Researcher: The target is an NmrA-like family protein from the Rhizobium/Agrobacterium group: MTTTIIRPMIFMEMLLRPGFGLDEGRLVSLIRPDHSIQLIAVEDIGRFVAAVLADKSRFGGATLKIASDRLTGRELEVLLSEASGRPIRYERFPDGVLAANADLAHMAESLEGGPLAEQVDLELMREINPDLLTFRSWLAGSGGRSLDAALSASAS

The starting nanobody, numbered sequentially like the target, is: QVQLVESGGGLVQAGGSLRLSCAASGFTSSITLMAWYRQAPGKEREWVAAISSDGGRTRYADSVKGRFTISRDNAKNTVYLQMNSLKPEDTAVYYCNVMQKEDDMPTGYYWGQGTQVTVSA

Predicted complex (target, then binder):
């Protein structure tokens, strides 16, 4: 088998999209605050691809789910507050909002218990990509610029 | 450019009625959810009512059930909140909230500027 499939988990950049409350000091989400979210920076994908191509005997024919960090919404709010210097609160949609919209409820269930919730071996991820970006280290670099942009982009 | 314009707020005596409107424009894909929230002085913003994209499902906070009715007109991308039997504790700024969706993914989550509702004893 000569084909390797690389499946990224949730992109760190998706957490910082405008319109989900960052400009109001909130991160509004479908996922419960105590559930873990597995994250990867987009810039890490190239590093994982290069490592896989460099060791085809190890990775040939495999499906490899990749992530660089695993954090709860509560941990995210601490890291975002530290990085921005402003209080940022992680909030889930109200139960009544989810109950009114079956598509949102289904997405929430899928994110909490579906393929993106299957735990990735983070020690293996560090072995494959020694330079991987945790969410904290990503925020200290290019992620910080993305966060500044999200905080400055008023809800339109 | 996405815009939400709330209207219909004002001063009303207890037991009276108001109808709030929120007109949504500038969206590039369908609006999947519309909701009303409110924030009273010194309190956290709280959810009031929500309605599905087709209008077929509605949900209400316990404090407003039986008194408030949410509805929408999809041709106008407008949501309404009919508020009957108003009480002084309903005094708040009322905010419209919409979610835009494309291909089963949320693409935007937007707030209006709010409209003041004041219920006098």
């Amino acid at each position: 088998m000569t084909t390797t499939i690389i499946r990224p988990m949730i992109f760190m950049e998706m957490l910082l999209r405008p319109g989900f409350g960052l400009d109001e000091g909130r991160l509004v989400s479908l996922i419960r605050p105590d559930h873990s979210i597995q994250l990867i920076a987009v810039e890490d994908i190239g590093r994982f691809v290069a490592a896989v191509l460099a060791d085809k005997s190890r990775f040939g024919g495999a499906t490899l789910k990749i992530a660089s960090d695993r954090l709860t919404g509560r941990e995210l709010e601490v890291l975002l507050s530290e990085a921005s210097g402003r209080p940022i609160r992680y909030e889930r949609f109200p139960d009544g909002v989810l109950a009114a919209n079956a598509d949102l409820a289904h997405m929430a269930e899928s994110l909490e218990g579906g393929p993106l919730a299957e735990q990735v071996d983070l020690e293996l991820m560090r072995e494959i990509n020694p330079d991987l970006l945790t969410f904290r280290s990503w925020l200290a670099g290019s992620g910080g610029r993305s966060l500044d942009a999200a905080l400055s982009a008023s809800a339109s | 450019q996405v815009q939400l314009v709330e209207s219909g707020g004002g001063l009303v005596q207890a037991g009276g009625s108001l109808r709030l409107s929120c007109a949504a424009s500038g969206f590039t894909s369908s609006i999947t959810l519309m909701a009303w929230y409110r924030q009273a002085p010194g309190k956290e913003r709280e959810w009031v009512a929500a309605i599905s994209s087709d209008g077929g499902r509605t949900r209400y906070a316990d404090s407003v059930k039986g008194r408030f009715t949410i509805s929408r007109d999809n041709a106008k991308n407008t949501v309404y909140l009919q508020m009957n039997s108003l009480k002084p504790e309903d005094t708040a700024v009322y905010y419209c909230n919409v979610m835009q969706k494309e291909d089963d993914m949320p693409t935007g989550y937007y707030w209006g500027q709010g409209t003041q509702v004041t219920v006098s004893a």

Modeller: All structures and binding changes here are computed predictions, not laboratory measurements.

Researcher: What does R59D+K101R do to the nanobody?

Modeller: Predicted affinity falls sharply, and no reliable pose emerges. In the starting design, R59 in CDR2 lies against target G96, A99 and A100, while K101 in CDR3 forms a salt bridge with target D103. Arginine keeps that positive charge, whereas aspartate at 59 shortens the side chain and reverses its charge. That makes R59D the likelier cause, though neither is tested alone.

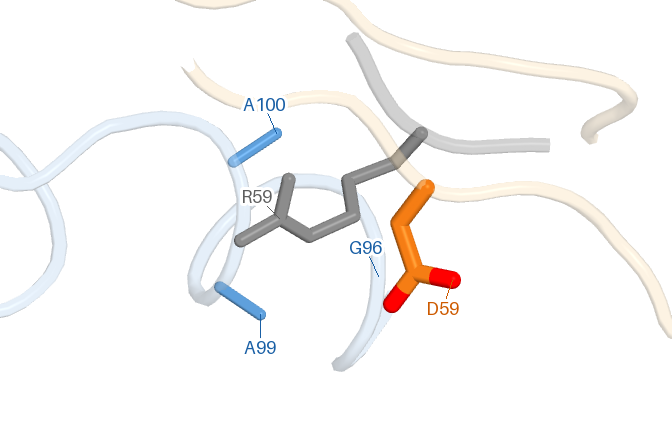
R59D beside target G96, A99 and A100, with the old side chain gray, the new one orange and target residues blue. Each close-up shows one of several predicted models, with close polar atoms joined by dashes; some don't hold up in repeat predictions, and the text doesn't count them.

Researcher: And A50L, in CDR2?

Modeller: The modelled interaction gets much weaker, with no dependable placement. The binder's A50 sits against V97 on a target helix. Leucine is also hydrophobic, so the difficulty is probably its bulk.

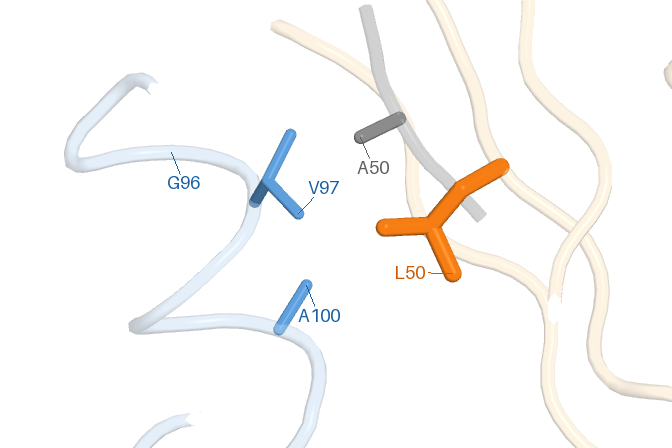
A50L with target G96, V97 and A100.

Researcher: How about D104G+Y109F, both in CDR3?

Modeller: Predicted affinity stays about level. Glycine removes a negative charge near target D103 and only grazes target M107. Phenylalanine keeps the tyrosine's contacts with target F20, V28 and F93 but loses G19. A gain and a loss might cancel here. The starting sequence remains the best design so far.

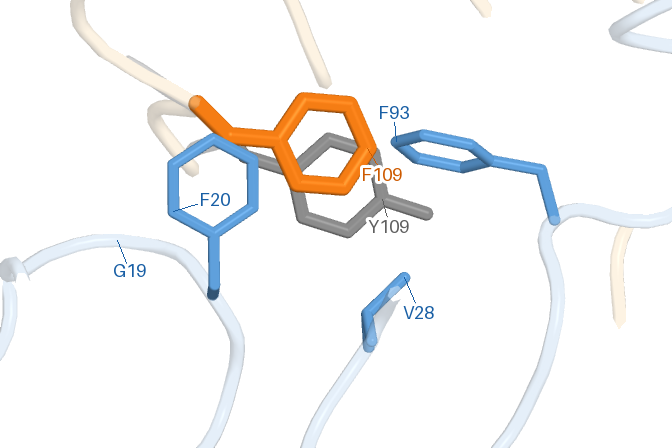
Y109F among target G19, F20, V28 and F93.

Researcher: What happens with L33I, in CDR1?

Modeller: The modelled interaction gets stronger, and L33I is carried forward. Leucine touches target V97, whereas isoleucine, which branches nearer the backbone, rests against target N101. Binder T32 loses a hydrogen bond to N101, but in CDR3, M105 gains target M107 and P106 gains target F93 and L104. Better seating of that loop may explain the gain.

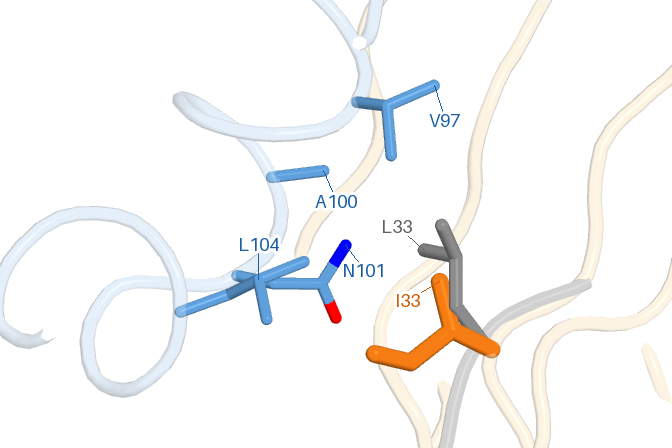
L33I near target V97, A100, N101 and L104.

Researcher: On that background, what about T107K in CDR3?

Modeller: Predicted affinity drops steeply, and the binder has no convincing pose. Its T107 only brushes target R17 and F20. A long, positive lysine might be repelled by R17 or disturb the loop, but such light contacts leave the cause uncertain.

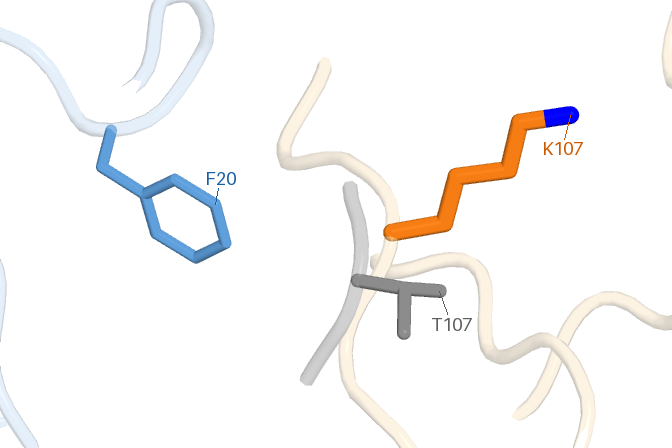
T107K beside target F20.

Researcher: And Y109F without the glycine mutation?

Modeller: The modelled interaction becomes far weaker, and the pose is no longer reliable. Binder Y109 lies against target F20, V28 and F93, and phenylalanine removes only its hydroxyl. The contacts don't explain such a loss. The earlier, neutral mutant had G104 and L33, so the effect may depend on context.

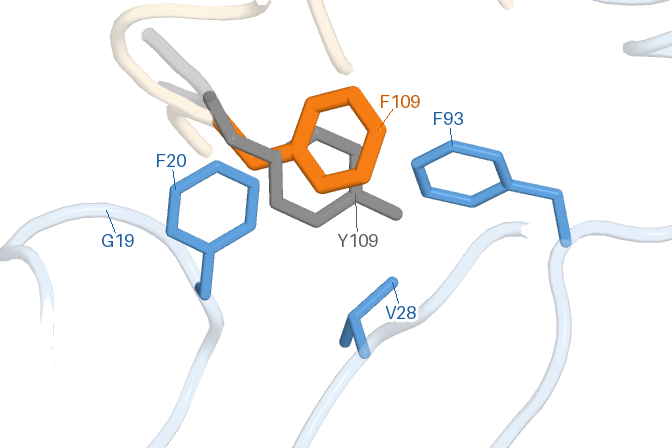
Y109F with target G19, F20, V28 and F93.

Researcher: What does R57W+R59V give in CDR2?

Modeller: A large fall in predicted affinity, without a trustworthy pose. Binder R57 rests on target A100, and R59 on G96, A99 and A100. Arginine can lay its flexible stem along these small helix residues while its charge stays in water. Rigid tryptophan and short valine may be unable to copy that.

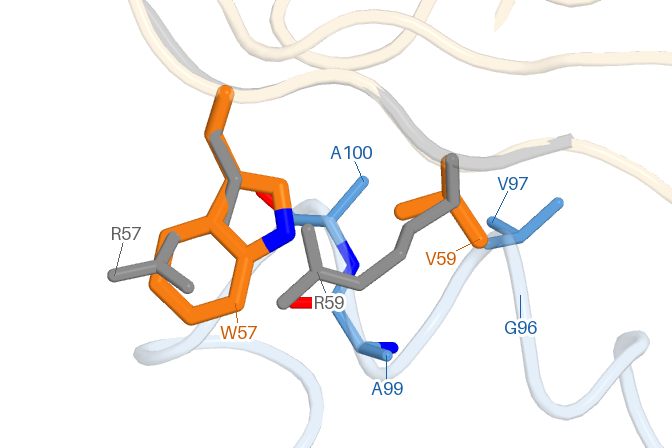
R57W+R59V laid onto the earlier design's pose, with target G96, V97, A99 and A100.

Researcher: Suppose we restore the leucine and also change CDR3, with I33L+M105R?

Modeller: Predicted affinity falls. Leucine trades target N101 for V97 and L104, and binder T32 regains its hydrogen bond to N101. Where methionine packed against target M107, arginine only skims M107 and L116. Binder Y109 gains target G19, but P106 loses target F93. Undoing a favorable mutation and putting charge at a hydrophobic contact could both contribute.

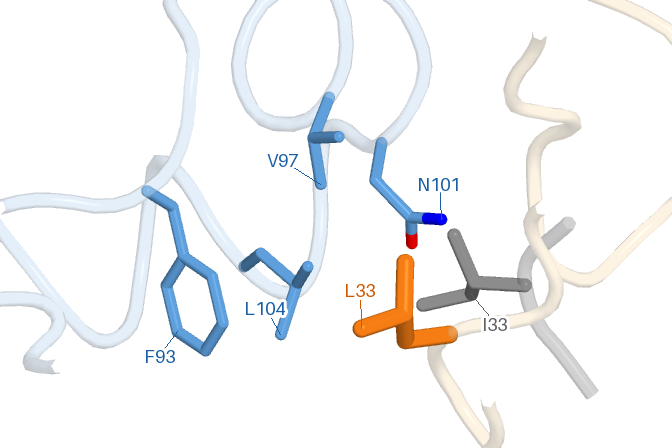
I33L near target F93, V97, N101 and L104.

Researcher: What about a small side chain at 107, T107A?

Modeller: The modelled interaction weakens greatly. Alanine still grazes target F20 but no longer R17. Neighboring binder P106 loses target F93 and L104 and picks up M107, while I33 gains target V97. Since both lysine and alanine fare badly, threonine may help shape the loop that positions P106.

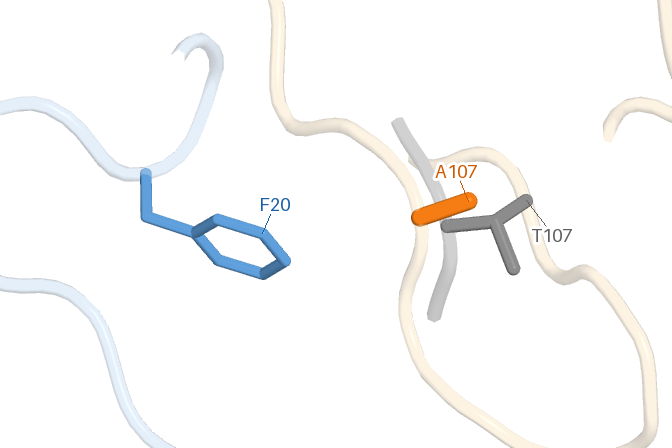
T107A beside target F20.

Researcher: How does Y109H fare?

Modeller: Predicted affinity is much lower. Histidine keeps target V28 and F93 and makes a backbone hydrogen bond with G19, but loses F20. Binder P106 also loses F20, and M105 loses target M107. New contacts, including a hydrogen bond from binder W111 to target E24, don't compensate. The smaller, more polar ring probably suits this hydrophobic patch less well.

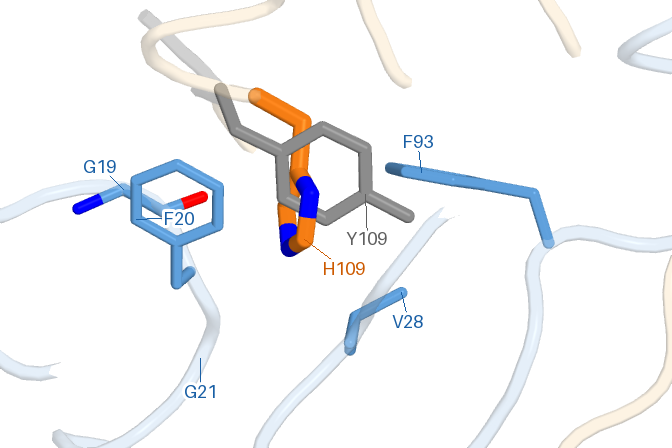
Y109H with target G19, F20, G21, V28 and F93.

Researcher: Back in CDR2, what about R57F+R59I?

Modeller: The modelled interaction gets much weaker, and no credible pose remains. Hydrophobic side chains replace the arginines covering target G96, A99 and A100. Every mutant that replaces R59 shows a large predicted loss, which suggests it matters, although each carries a second mutation.

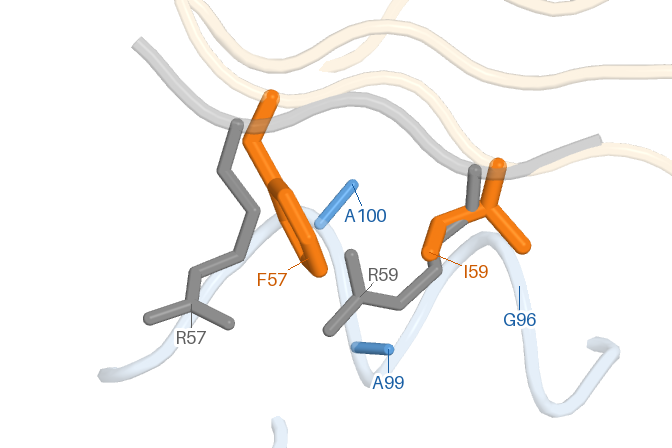
R57F+R59I beside target G96, A99 and A100.

Researcher: And D104E in CDR3?

Modeller: Predicted affinity goes down. The binder's aspartate is already near the like-charged target D103, and the longer glutamate comes into direct contact with it, plausibly increasing repulsion. Binder I33 gains target V97, but the L33I mutant remains the best design so far.

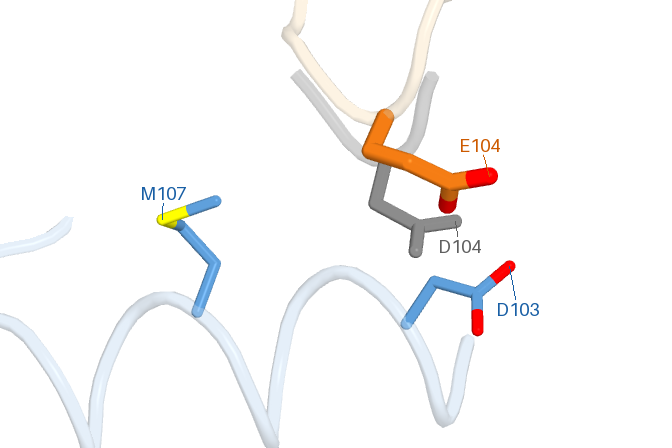
D104E near target D103 and M107.

Researcher: What comes of K101Y+D104G?

Modeller: Predicted affinity rises, and both mutations are kept. Lysine formed a salt bridge with target D103 and touched target L104. Tyrosine gives up the bridge, keeps L104, and both packs against and hydrogen bonds to target N101. Glycine removes the negative charge near D103 and lightly touches target L30, L104 and M107. New packing and reduced repulsion may both help, but their shares can't be separated.

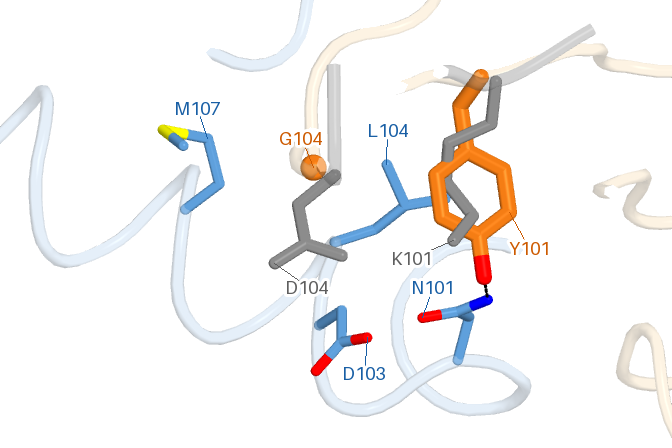
K101Y+D104G with target N101, D103, L104 and M107.

Researcher: Building on that, what does G108A+Y110W do in CDR3?

Modeller: The modelled interaction is essentially unchanged, so neither is kept. Alanine grazes target F20 just as glycine did. Binder Y110 had no persistent contact, while tryptophan reaches A155 and S156 at the target's C-terminus. Chain ends are often mobile, which could explain why this adds so little.

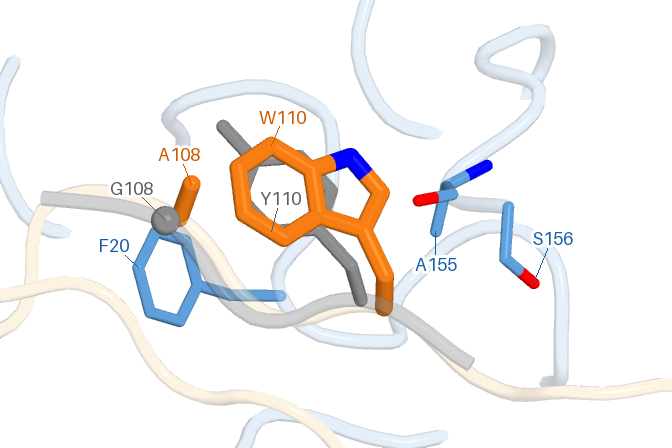
G108A+Y110W with target F20, A155 and S156.

Researcher: And I33L+A50K?

Modeller: The modelled interaction gets weaker. Binder I33 packed against target N101 and L104, but leucine only brushes N101. Lysine exchanges alanine's contact with target V97 for a hydrogen bond to the backbone of target A100. The pose shifts: framework Y37 and W47 leave target P94 for V97 and A100 respectively, and W47 also loses G96. Making room for lysine may force that move, though the reversion could also contribute to the loss.

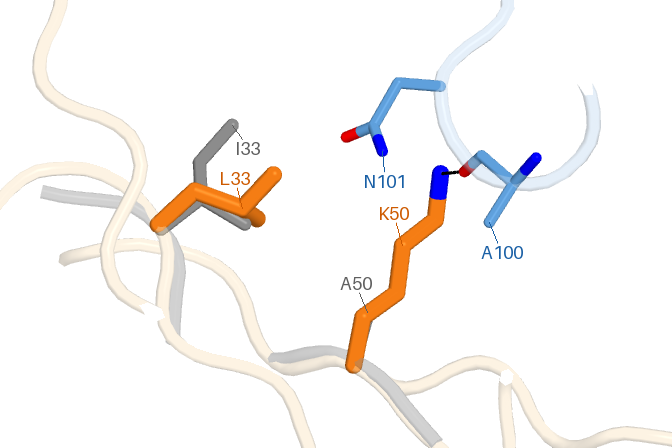
I33L+A50K with target A100 and N101, the old binder laid onto the new pose.

Researcher: What about I31S, in CDR1?

Modeller: Predicted affinity increases, and I31S joins the best design so far. Neither isoleucine nor serine holds a lasting contact with the target, so the contacts don't explain this. An indirect effect on the shape of CDR1 is possible.

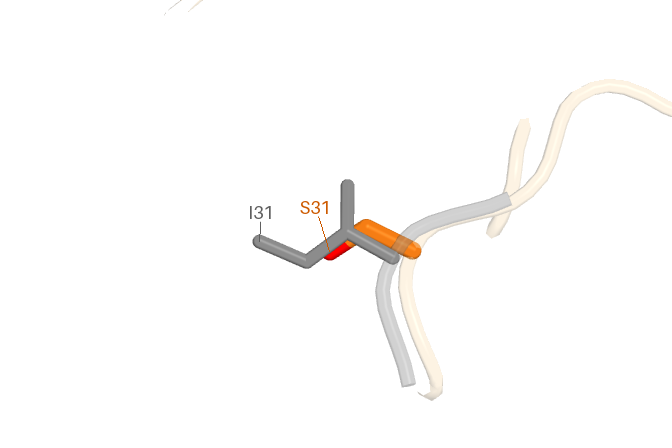
I31S, with no target residue close enough to be drawn.

Researcher: How does A35F, also in CDR1, turn out?

Modeller: Predicted affinity falls a long way, with no well-defined pose. Binder A35 has no regular target contact. A large ring there may crowd neighboring binder side chains that form the binding face.

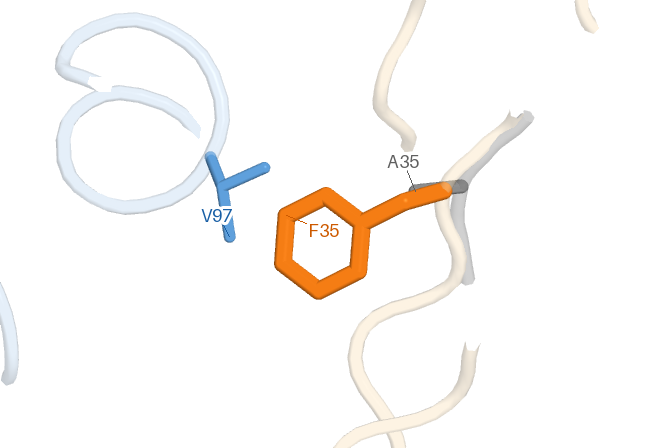
A35F laid onto the earlier design's pose, with target V97.

Researcher: And A50W+G104F?

Modeller: The modelled interaction is far weaker, and the binder finds no reliable placement. Binder A50 fits against target V97, while G104 lightly touches target L30, D103, L104 and M107. Either ring could crowd its site, and phenylalanine also removes glycine's backbone freedom. The result agrees with A50L but doesn't isolate either mutation.

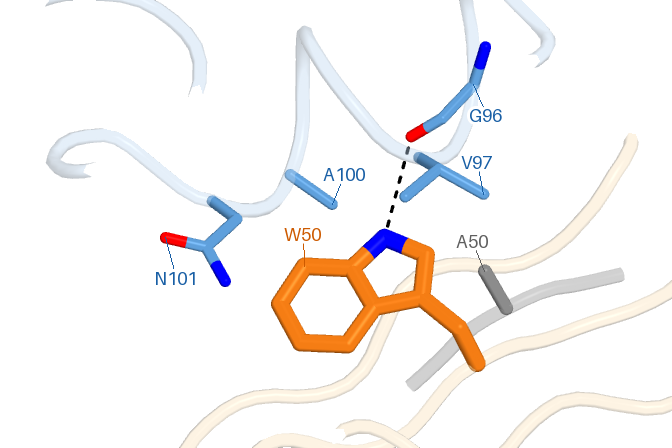
A50W with target G96, V97, A100 and N101.

Researcher: Which design is best overall?

Modeller: It carries I31S+L33I+K101Y+D104G. Its predicted affinity is far above the starting design's, with moderate confidence in the interface. Its sequence is: QVQLVESGGGLVQAGGSLRLSCAASGFTSSSTIMAWYRQAPGKEREWVAAISSDGGRTRYADSVKGRFTISRDNAKNTVYLQMNSLKPEDTAVYYCNVMQYEDGMPTGYYWGQGTQVTVSA

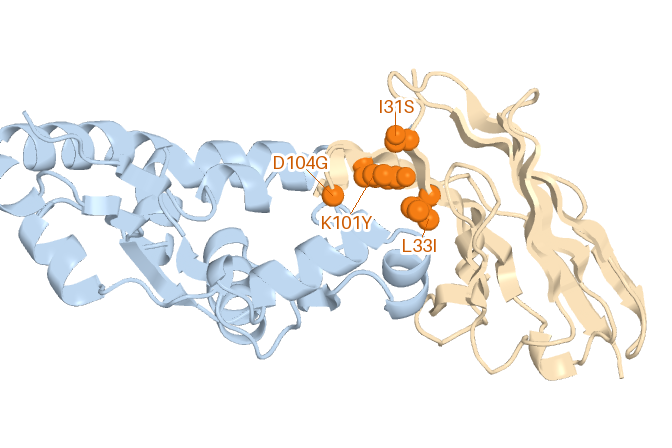
The whole final complex, with the target pale blue, the binder pale orange and side chains that differ from the start as orange spheres.

Researcher: So what does this target want from a binder?

Modeller: The predictions favor a close fit along target P94 to A100, supplied by binder Y37, W47, a small A50, and the long, flexible R57 and R59. Beside these, they favor branched I33 and aromatic, hydrogen-bonding Y101 against target N101 and L104.

In CDR3, they favor hydrophobic M99, M105 and P106, along with Y109, covering target F20, L30, F93, L104 and M107. P106 also makes a backbone hydrogen bond to target R17. Binder T107 and S31 are preferred despite little or no contact, as is G104 when paired with Y101. Framework E44 forms modelled salt bridges with target R26 and R89, and R45 with target E24, though no mutant tests them.

The predictions argue against bulk at binder positions 35 and 50, an acidic side chain at 104 near target D103, hydrophobic replacement of both CDR2 arginines, and replacing T107 or Y109, where even losing the hydroxyl can be costly.